Side-chain edits to a minibinder against the Legionellales zinc chelation protein SecC

Target, SecC or one domain of it: MMFQEGCPCGSDCQYVMCCGRMIEGGVRAQTPEMLMRSRYTAYTRSDIDYIDRTVAGDARRDFCARSAKRWAQSVVWQSLSVMDVSSVDAFSRVGTVTFEVRYIEQGQLCVMTEKSRFECINGEWFYVAAEVSSVSVE

Starting binder, 83 residues: MSEELKKEAEELKAELESKIKAILEEAKEKDGIKLSADVDPEEGKLYIKPFQGDKTRPVVRKMVKALRKYRRKIRRLYRRYRR

Predicted complex (target, then binder):
Amino acid sequence: MMFQEGCPCGSDCQYVMCCGRMIEGGVRAQTPEMLMRSRYTAYTRSDIDYIDRTVAGDARRDFCARSAKRWAQSVVWQSLSVMDVSSVDAFSRVGTVTFEVRYIEQGQLCVMTEKSRFECINGEWFYVAAEVSSVSVE
Amino acid sequence: MSEELKKEAEELKAELESKIKAILEEAKEKDGIKLSADVDPEEGKLYIKPFQGDKTRPVVRKMVKALRKYRRKIRRLYRRYRR
């Protein structure tokens, strides 16, 4: 039996059965939360191509793959905690996820909290904006 | 807590707030970057609107660096007044 590797997103599932399905397996995220978790996991793996193909709207206009990769590789990712998720159903076109990410940058623990907005476009969820974002240092 | 400690702490908070404002103004004037932020020195947090993106990340990084420097100064100040 293969060694189980927990998903970086903190879901308590194996990566290959969780975020890996979307990042590597081509499965579309069915909810804003699934997309947000997969994007976090992609950052921890420096998979900026996944970030690029899942961004739209205002966030697309600000996206730079080289800068995103540099940042992803410059920090030590610690954890993701999902704090709130908007309700979505088959007709939903907008959703939000509020989450906290802990990471170490230049030896300093940083805590980022963000309420991210997602949109469903032609049956696919995309990250489109941060409605509220905060960063603290310890 | 001594009155002197309170005064020095408030000076450090004001310095941080001034630095954040200067960083934001420079980003607007030099690069046309539309970014608003408020700092809460008590919580040690930056609140950023409307969003954080790759074009704004260097500006946010400067503000985080200023916040880290403030945190170190305030901790050093409190240690100096403890026995």

The site combined a target strand running from Ser133 to Val137 with a neighbouring surface that included Asp62, Trp71, Glu105 and Gln108. The binder paired its second strand with that target strand, while the following loop and second helix lay against the neighbouring surface. All structures and outcomes described here were computed, and none was measured in an assay. The starting binder served as the current lead until a variant displaced it.

The first trial combined p.Leu46Arg and p.Leu67Met. Binder Leu46 had formed a backbone hydrogen bond with target Val135, and Leu67, on the second helix, had rested against target Val137. The complex was predicted to form far less readily. No reliable pose emerged. A charge beside a valine may have been costly, but the edits could not be separated.

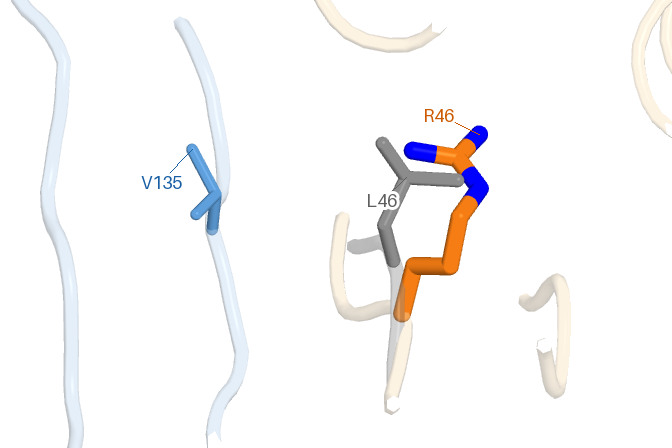
The p.Leu46Arg variant overlaid on the earlier pose near target Val135, with the old side chain gray, the new one orange and target residues blue. In every panel, a dashed line is a polar contact in that particular model; the discussion ignores those that don't recur across predictions.

Next came p.Lys45Arg and p.Leu46Lys, both in the pairing strand, where Lys45 had leaned on target Ser136 and Leu46 had bonded to Val135. The model expected greatly diminished binding and could not place the binder with confidence. Since the first edit conserved charge, the new charge at position 46 was the likelier cause.

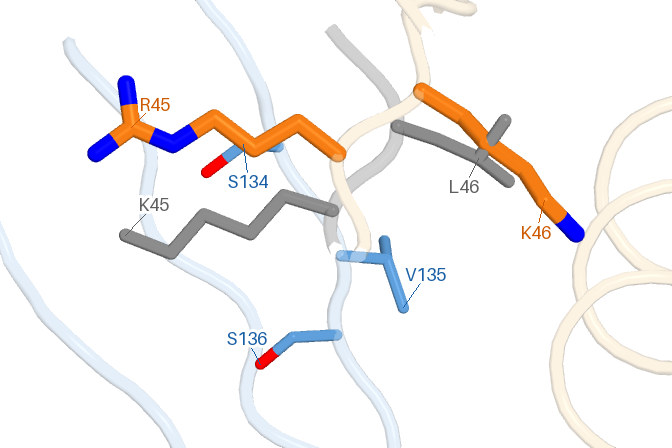
The p.Lys45Arg and p.Leu46Lys edits overlaid on the earlier pose beside target Ser134, Val135 and Ser136.

The edit p.Leu46Asn altered only the partner of target Val135. It sharply lowered predicted affinity and left no dependable pose. Asparagine retains the backbone groups needed for pairing, so the loss suggested that leucine's nonpolar side chain helped hold the strand in position.

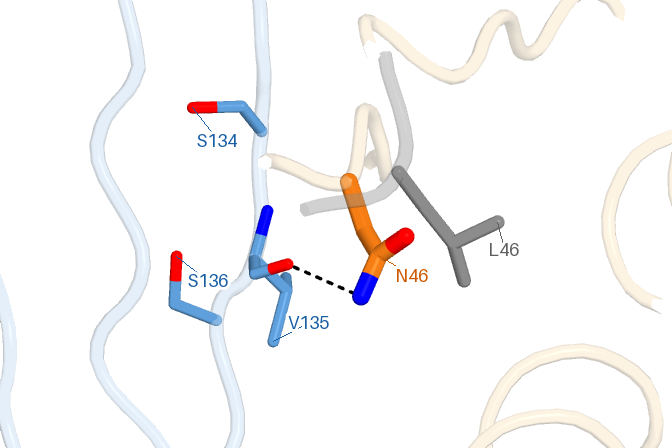
The p.Leu46Asn edit with target Ser134, Val135 and Ser136.

With p.Leu46Tyr, an aromatic ring replaced the same leucine opposite target Val135. The computed outcome was a large loss of binding, again without a trustworthy pose. Taken together, the substitutions implied that this position needed both nonpolar character and moderate size.

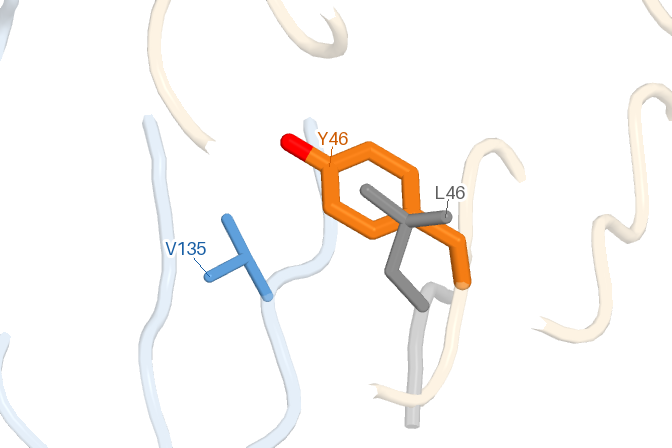
The p.Leu46Tyr edit beside target Val135.

The following trial paired p.Ile48Gln with p.Leu67Val. Ile48 had shared a backbone hydrogen bond with target Ser133, and Leu67 had touched Val137. The variant was predicted to be detrimental, and its placement was uncertain. Either a polar residue in the strand or a shorter one on the helix could have loosened the nonpolar packing.

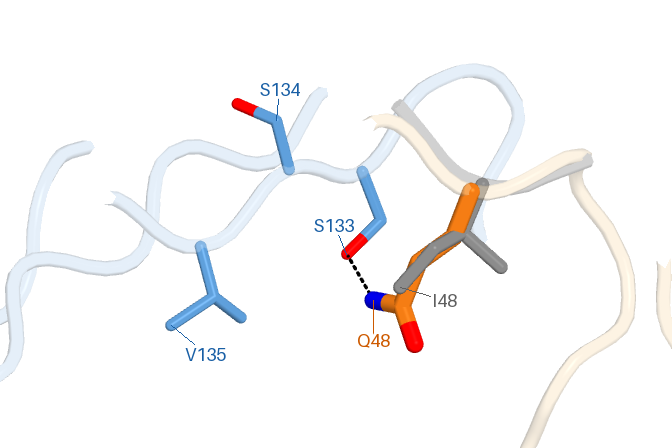
The p.Ile48Gln edit with target Ser133, Ser134 and Val135.

The edits p.Ile48Val and p.Phe51Ile changed the partner of target Ser133 and a loop residue that had lain against target Ala130. The modelled result was essentially no change in binding, and the current lead stayed. Val48 kept the backbone bond, while Ile51 settled against Ser133. Smaller nonpolar side chains appeared tolerable here.

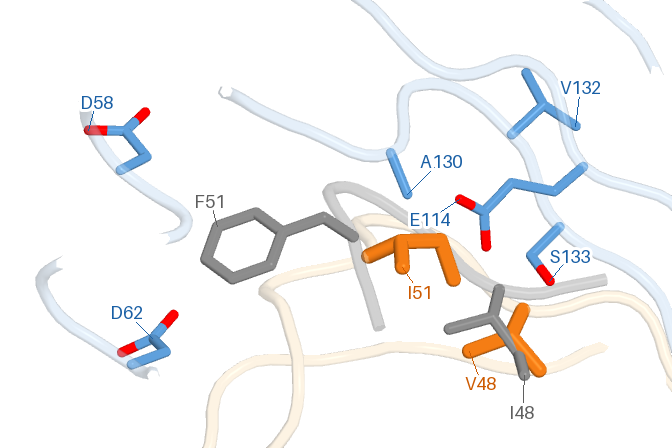
The p.Phe51Ile and p.Ile48Val edits among target residues including Asp62, Ala130 and Ser133.

On the second helix, p.Arg75Lys replaced an arginine that had only grazed target Glu138. The complex was expected to form about as readily, so the edit was not retained. Lys75 made no lasting contact, consistent with a peripheral position.

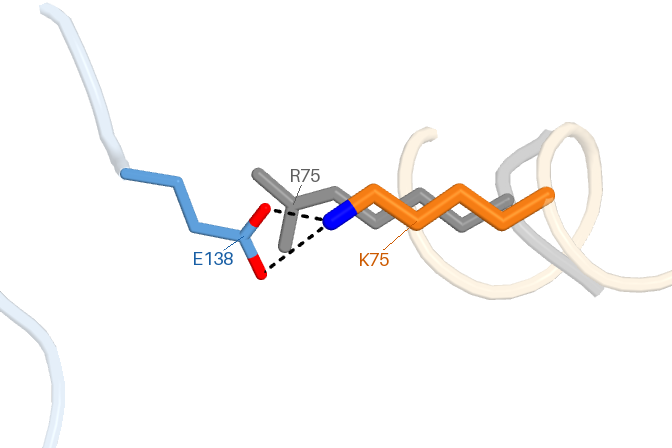
The p.Arg75Lys edit near target Glu138.

The edits p.Gly44Leu and p.Ile48Leu lay at opposite ends of the paired stretch. Gly44 had brushed target Val135 to Val137, and Ile48 had bonded to Ser133. The model expected greatly improved binding, and this variant became the current lead. Leu44 packed against target Val137 and formed a backbone hydrogen bond with it, while Leu48 kept its bond and added packing on Ser133. Binder Arg71 gained hydrogen bonds to target Gln108 and the Glu138 backbone, although binder Phe51 and Val64 lost their packing. Replacing flexible glycine plausibly steadied and extended the pairing, but the credit belonged to the pair.

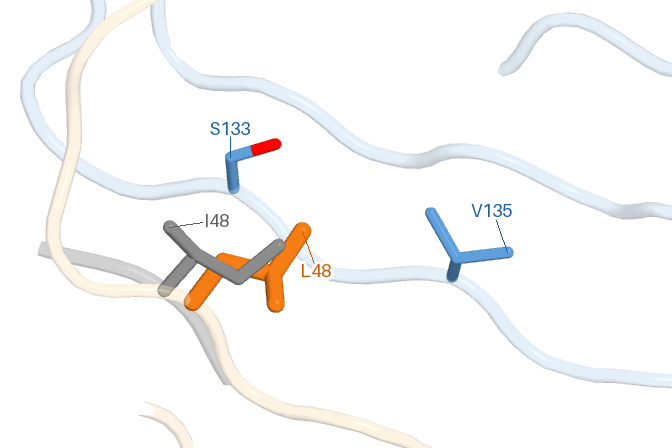
The p.Ile48Leu edit with target Ser133 and Val135.

The next trial joined p.Glu26Lys, at a first-helix position with no steady target contact, to p.Leu44Gly, which removed the leucine paired with target Val137. Predicted affinity fell steeply. Gly44 scarcely reached the target strand, and binder Arg71 lost both hydrogen bonds. Because Lys26 also stayed clear of the target, the result pointed to Leu44 as the important residue.

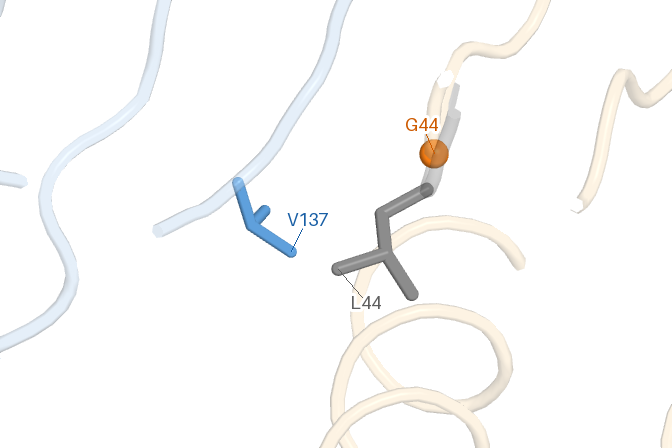
The p.Leu44Gly edit beside target Val137.

In the p.Leu48Gln and p.Arg57Trp variant, the original residues had contacted target Ser133 and, from the second helix, target Trp71. The computed outcome was a loss of binding. Gln48 preserved the backbone bond but not the packing. Trp57 touched target Arg70 and Trp71, while binder Asp54 lost its packing against target Cys64 and Ser67. Glutamine at position 48 had now accompanied both setbacks in which it was tried, though the bulky tryptophan might also have disturbed the loop.

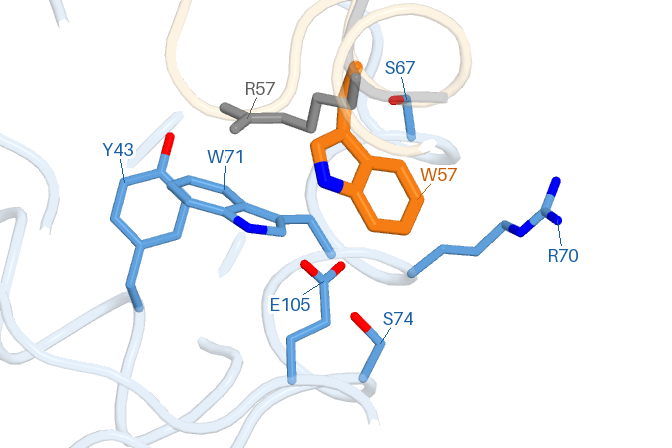
The p.Arg57Trp edit among target residues including Ser67, Arg70 and Trp71.

The edits p.Lys45Gln and p.Leu67Phe replaced a lysine lying across target Ser134 and Ser136 and the leucine against Val137. The prediction was strongly detrimental. Gln45 hydrogen-bonded to Ser136 but left Ser134, and Phe67 still met Val137. Binder Arg71 lost its bond to target Gln108, although Arg68 gained one to the target Leu109 backbone. The larger ring may have shifted the helix, but neither edit was tested alone.

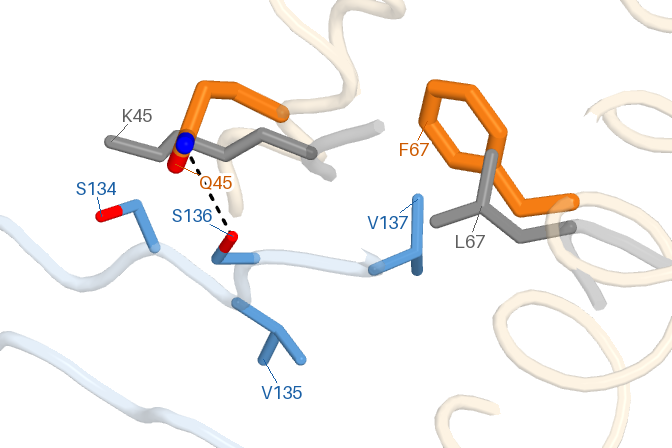
The p.Lys45Gln and p.Leu67Phe edits along target Ser134 to Val137.

In the binder loop, p.Pro50Tyr replaced a proline that had made only glancing contact with target Ala130. The modelled result was a severe loss of binding, with no credible pose. So slight a contact could not explain this; proline may instead have shaped the turn out of the strand, or left too little room for a large ring.

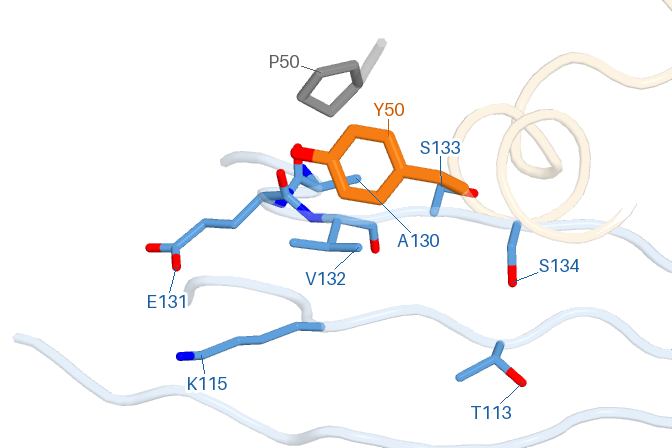
The p.Pro50Tyr variant overlaid on the earlier pose near target Ala130 to Ser134.

The edit p.Arg71Thr shortened the helix residue that had hydrogen-bonded to target Gln108 and the Glu138 backbone. The complex was predicted to form much less readily. Thr71 made neither bond and merely skimmed Val137, suggesting that arginine's reach and hydrogen-bond donors anchored this end of the interface.

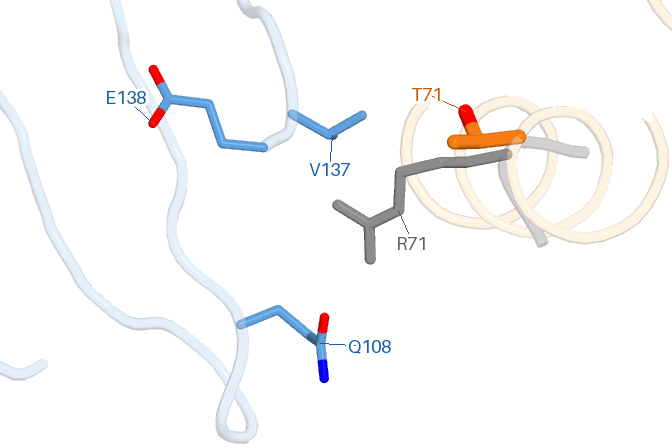
The p.Arg71Thr edit with target Gln108, Val137 and Glu138.

The edits p.Pro50His and p.Val64Lys changed the proline near target Ala130 and a helix valine in light contact with target Gln108, Cys110, Val135 and Val137. The model expected markedly diminished binding and settled on no firm pose. Losing proline could again have distorted the loop, and lysine would have brought charge into largely nonpolar surroundings.

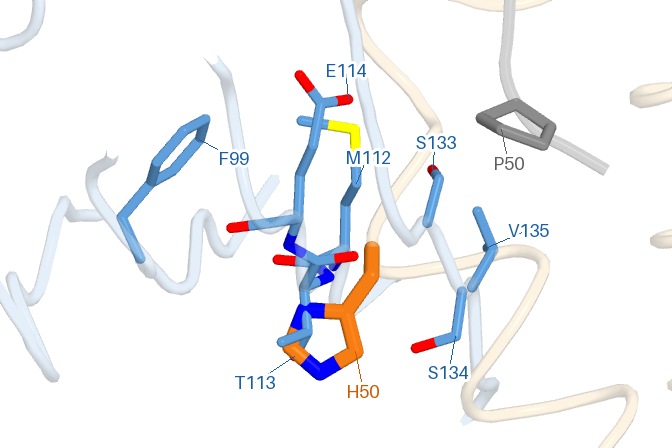
The p.Pro50His edit overlaid on the earlier pose near target Met112, Glu114 and Ser133.

The next trial combined p.Ser36Glu, at a first-strand position without steady target contact, and p.Arg68Ala, at a helix position that had packed against and hydrogen-bonded to target Gln108. Predicted affinity rose, and both edits passed into the current lead. Glu36 remained out of contact, and Ala68 kept only the packing. These contacts did not explain the gain, although reducing the helix's dense positive charge might have helped.

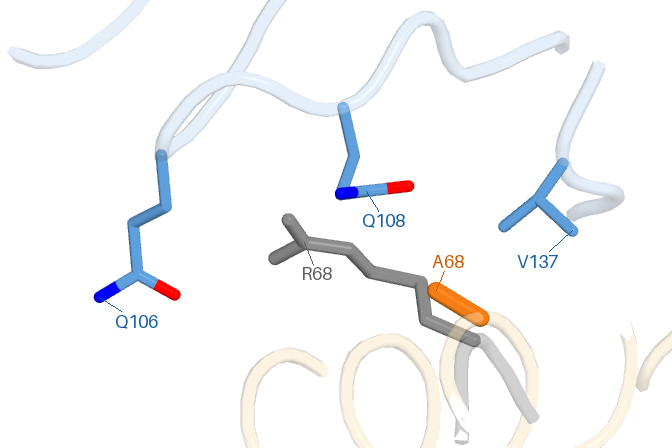
The p.Arg68Ala edit with target Gln106, Gln108 and Val137.

The edit p.Phe51Arg changed a loop residue that no longer held any steady target contact. The computed outcome was a gain in binding, and the variant became the current lead. Arg51 formed a salt bridge with target Asp62, hydrogen-bonded to Tyr127 and packed against Tyr127 and Ala130. Binder Gln52 also gained a hydrogen bond to target Tyr103, and Leu46 gained packing on Val135. A long, positive side chain apparently suited this acidic, polar patch better than a phenyl ring.

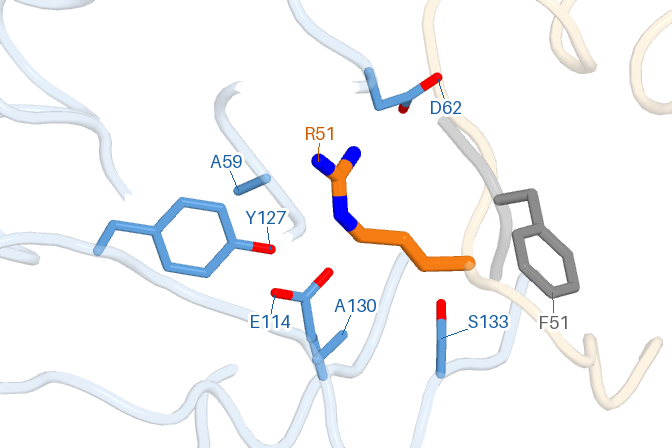
The p.Phe51Arg edit with target Asp62, Tyr127 and Ala130, the old binder overlaid on the new pose.

The edits p.Lys45Asp and p.Arg51Ser removed the lysine spanning target Ser134 and Ser136 and the arginine engaging Asp62, Tyr127 and Ala130. The pair was predicted to be detrimental. Asp45 touched only Ser136, and Ser51 lost the salt bridge and hydrogen bond. Both replacements seemed too short to keep the earlier contacts, and their shares of the loss were unresolved.

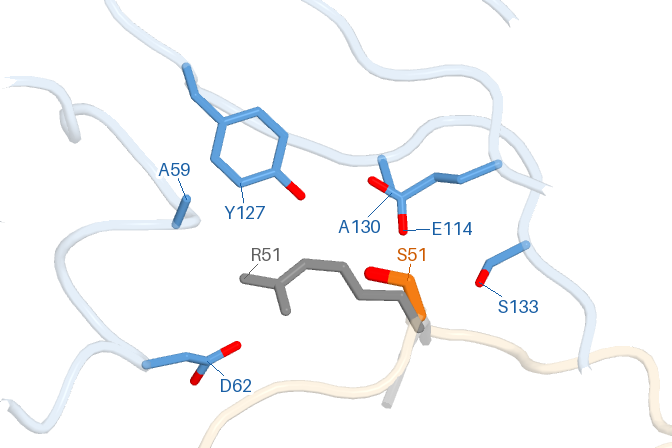
The p.Arg51Ser edit with target Asp62, Glu114, Tyr127 and Ala130.

The best design overall carried p.Ser36Glu, p.Gly44Leu, p.Ile48Leu, p.Phe51Arg and p.Arg68Ala. It had a confidently modelled interface and was predicted to bind far better than the starting binder.

Final binder: MSEELKKEAEELKAELESKIKAILEEAKEKDGIKLEADVDPEELKLYLKPRQGDKTRPVVRKMVKALAKYRRKIRRLYRRYRR

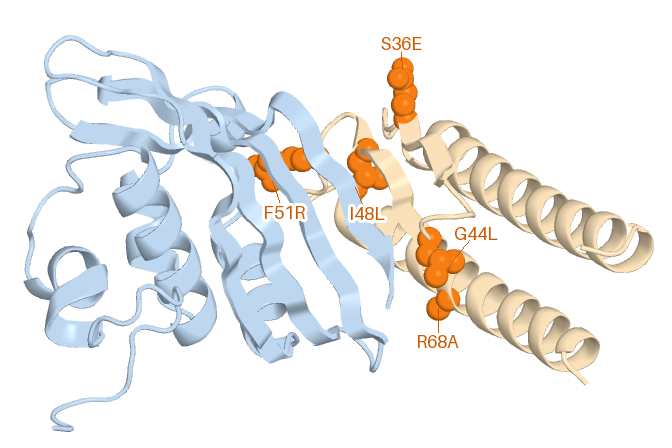
The final complex, with the target pale blue, the binder pale orange and side chains differing from the start shown as orange spheres.

The predictions favored a binder strand whose positions 44, 46 and 48 paired with target Val137, Val135 and Ser133, with leucine at each. Position 46 accepted none of the charged, polar or aromatic replacements tried. Glycine at 44, glutamine at 48 and shorter residues in place of Lys45 appeared unfavorable, though each was tested alongside another edit. In the loop, the predictions favored keeping Pro50 and directing Arg51 toward target Asp62 and Tyr127. On the helix, they favored Arg71 reaching target Gln108 and Glu138, while position 68 could be small. Binder Val64 and Leu67 supplied nonpolar packing against the target's valines, and every variant that changed either was predicted to bind less well, always with a second edit present.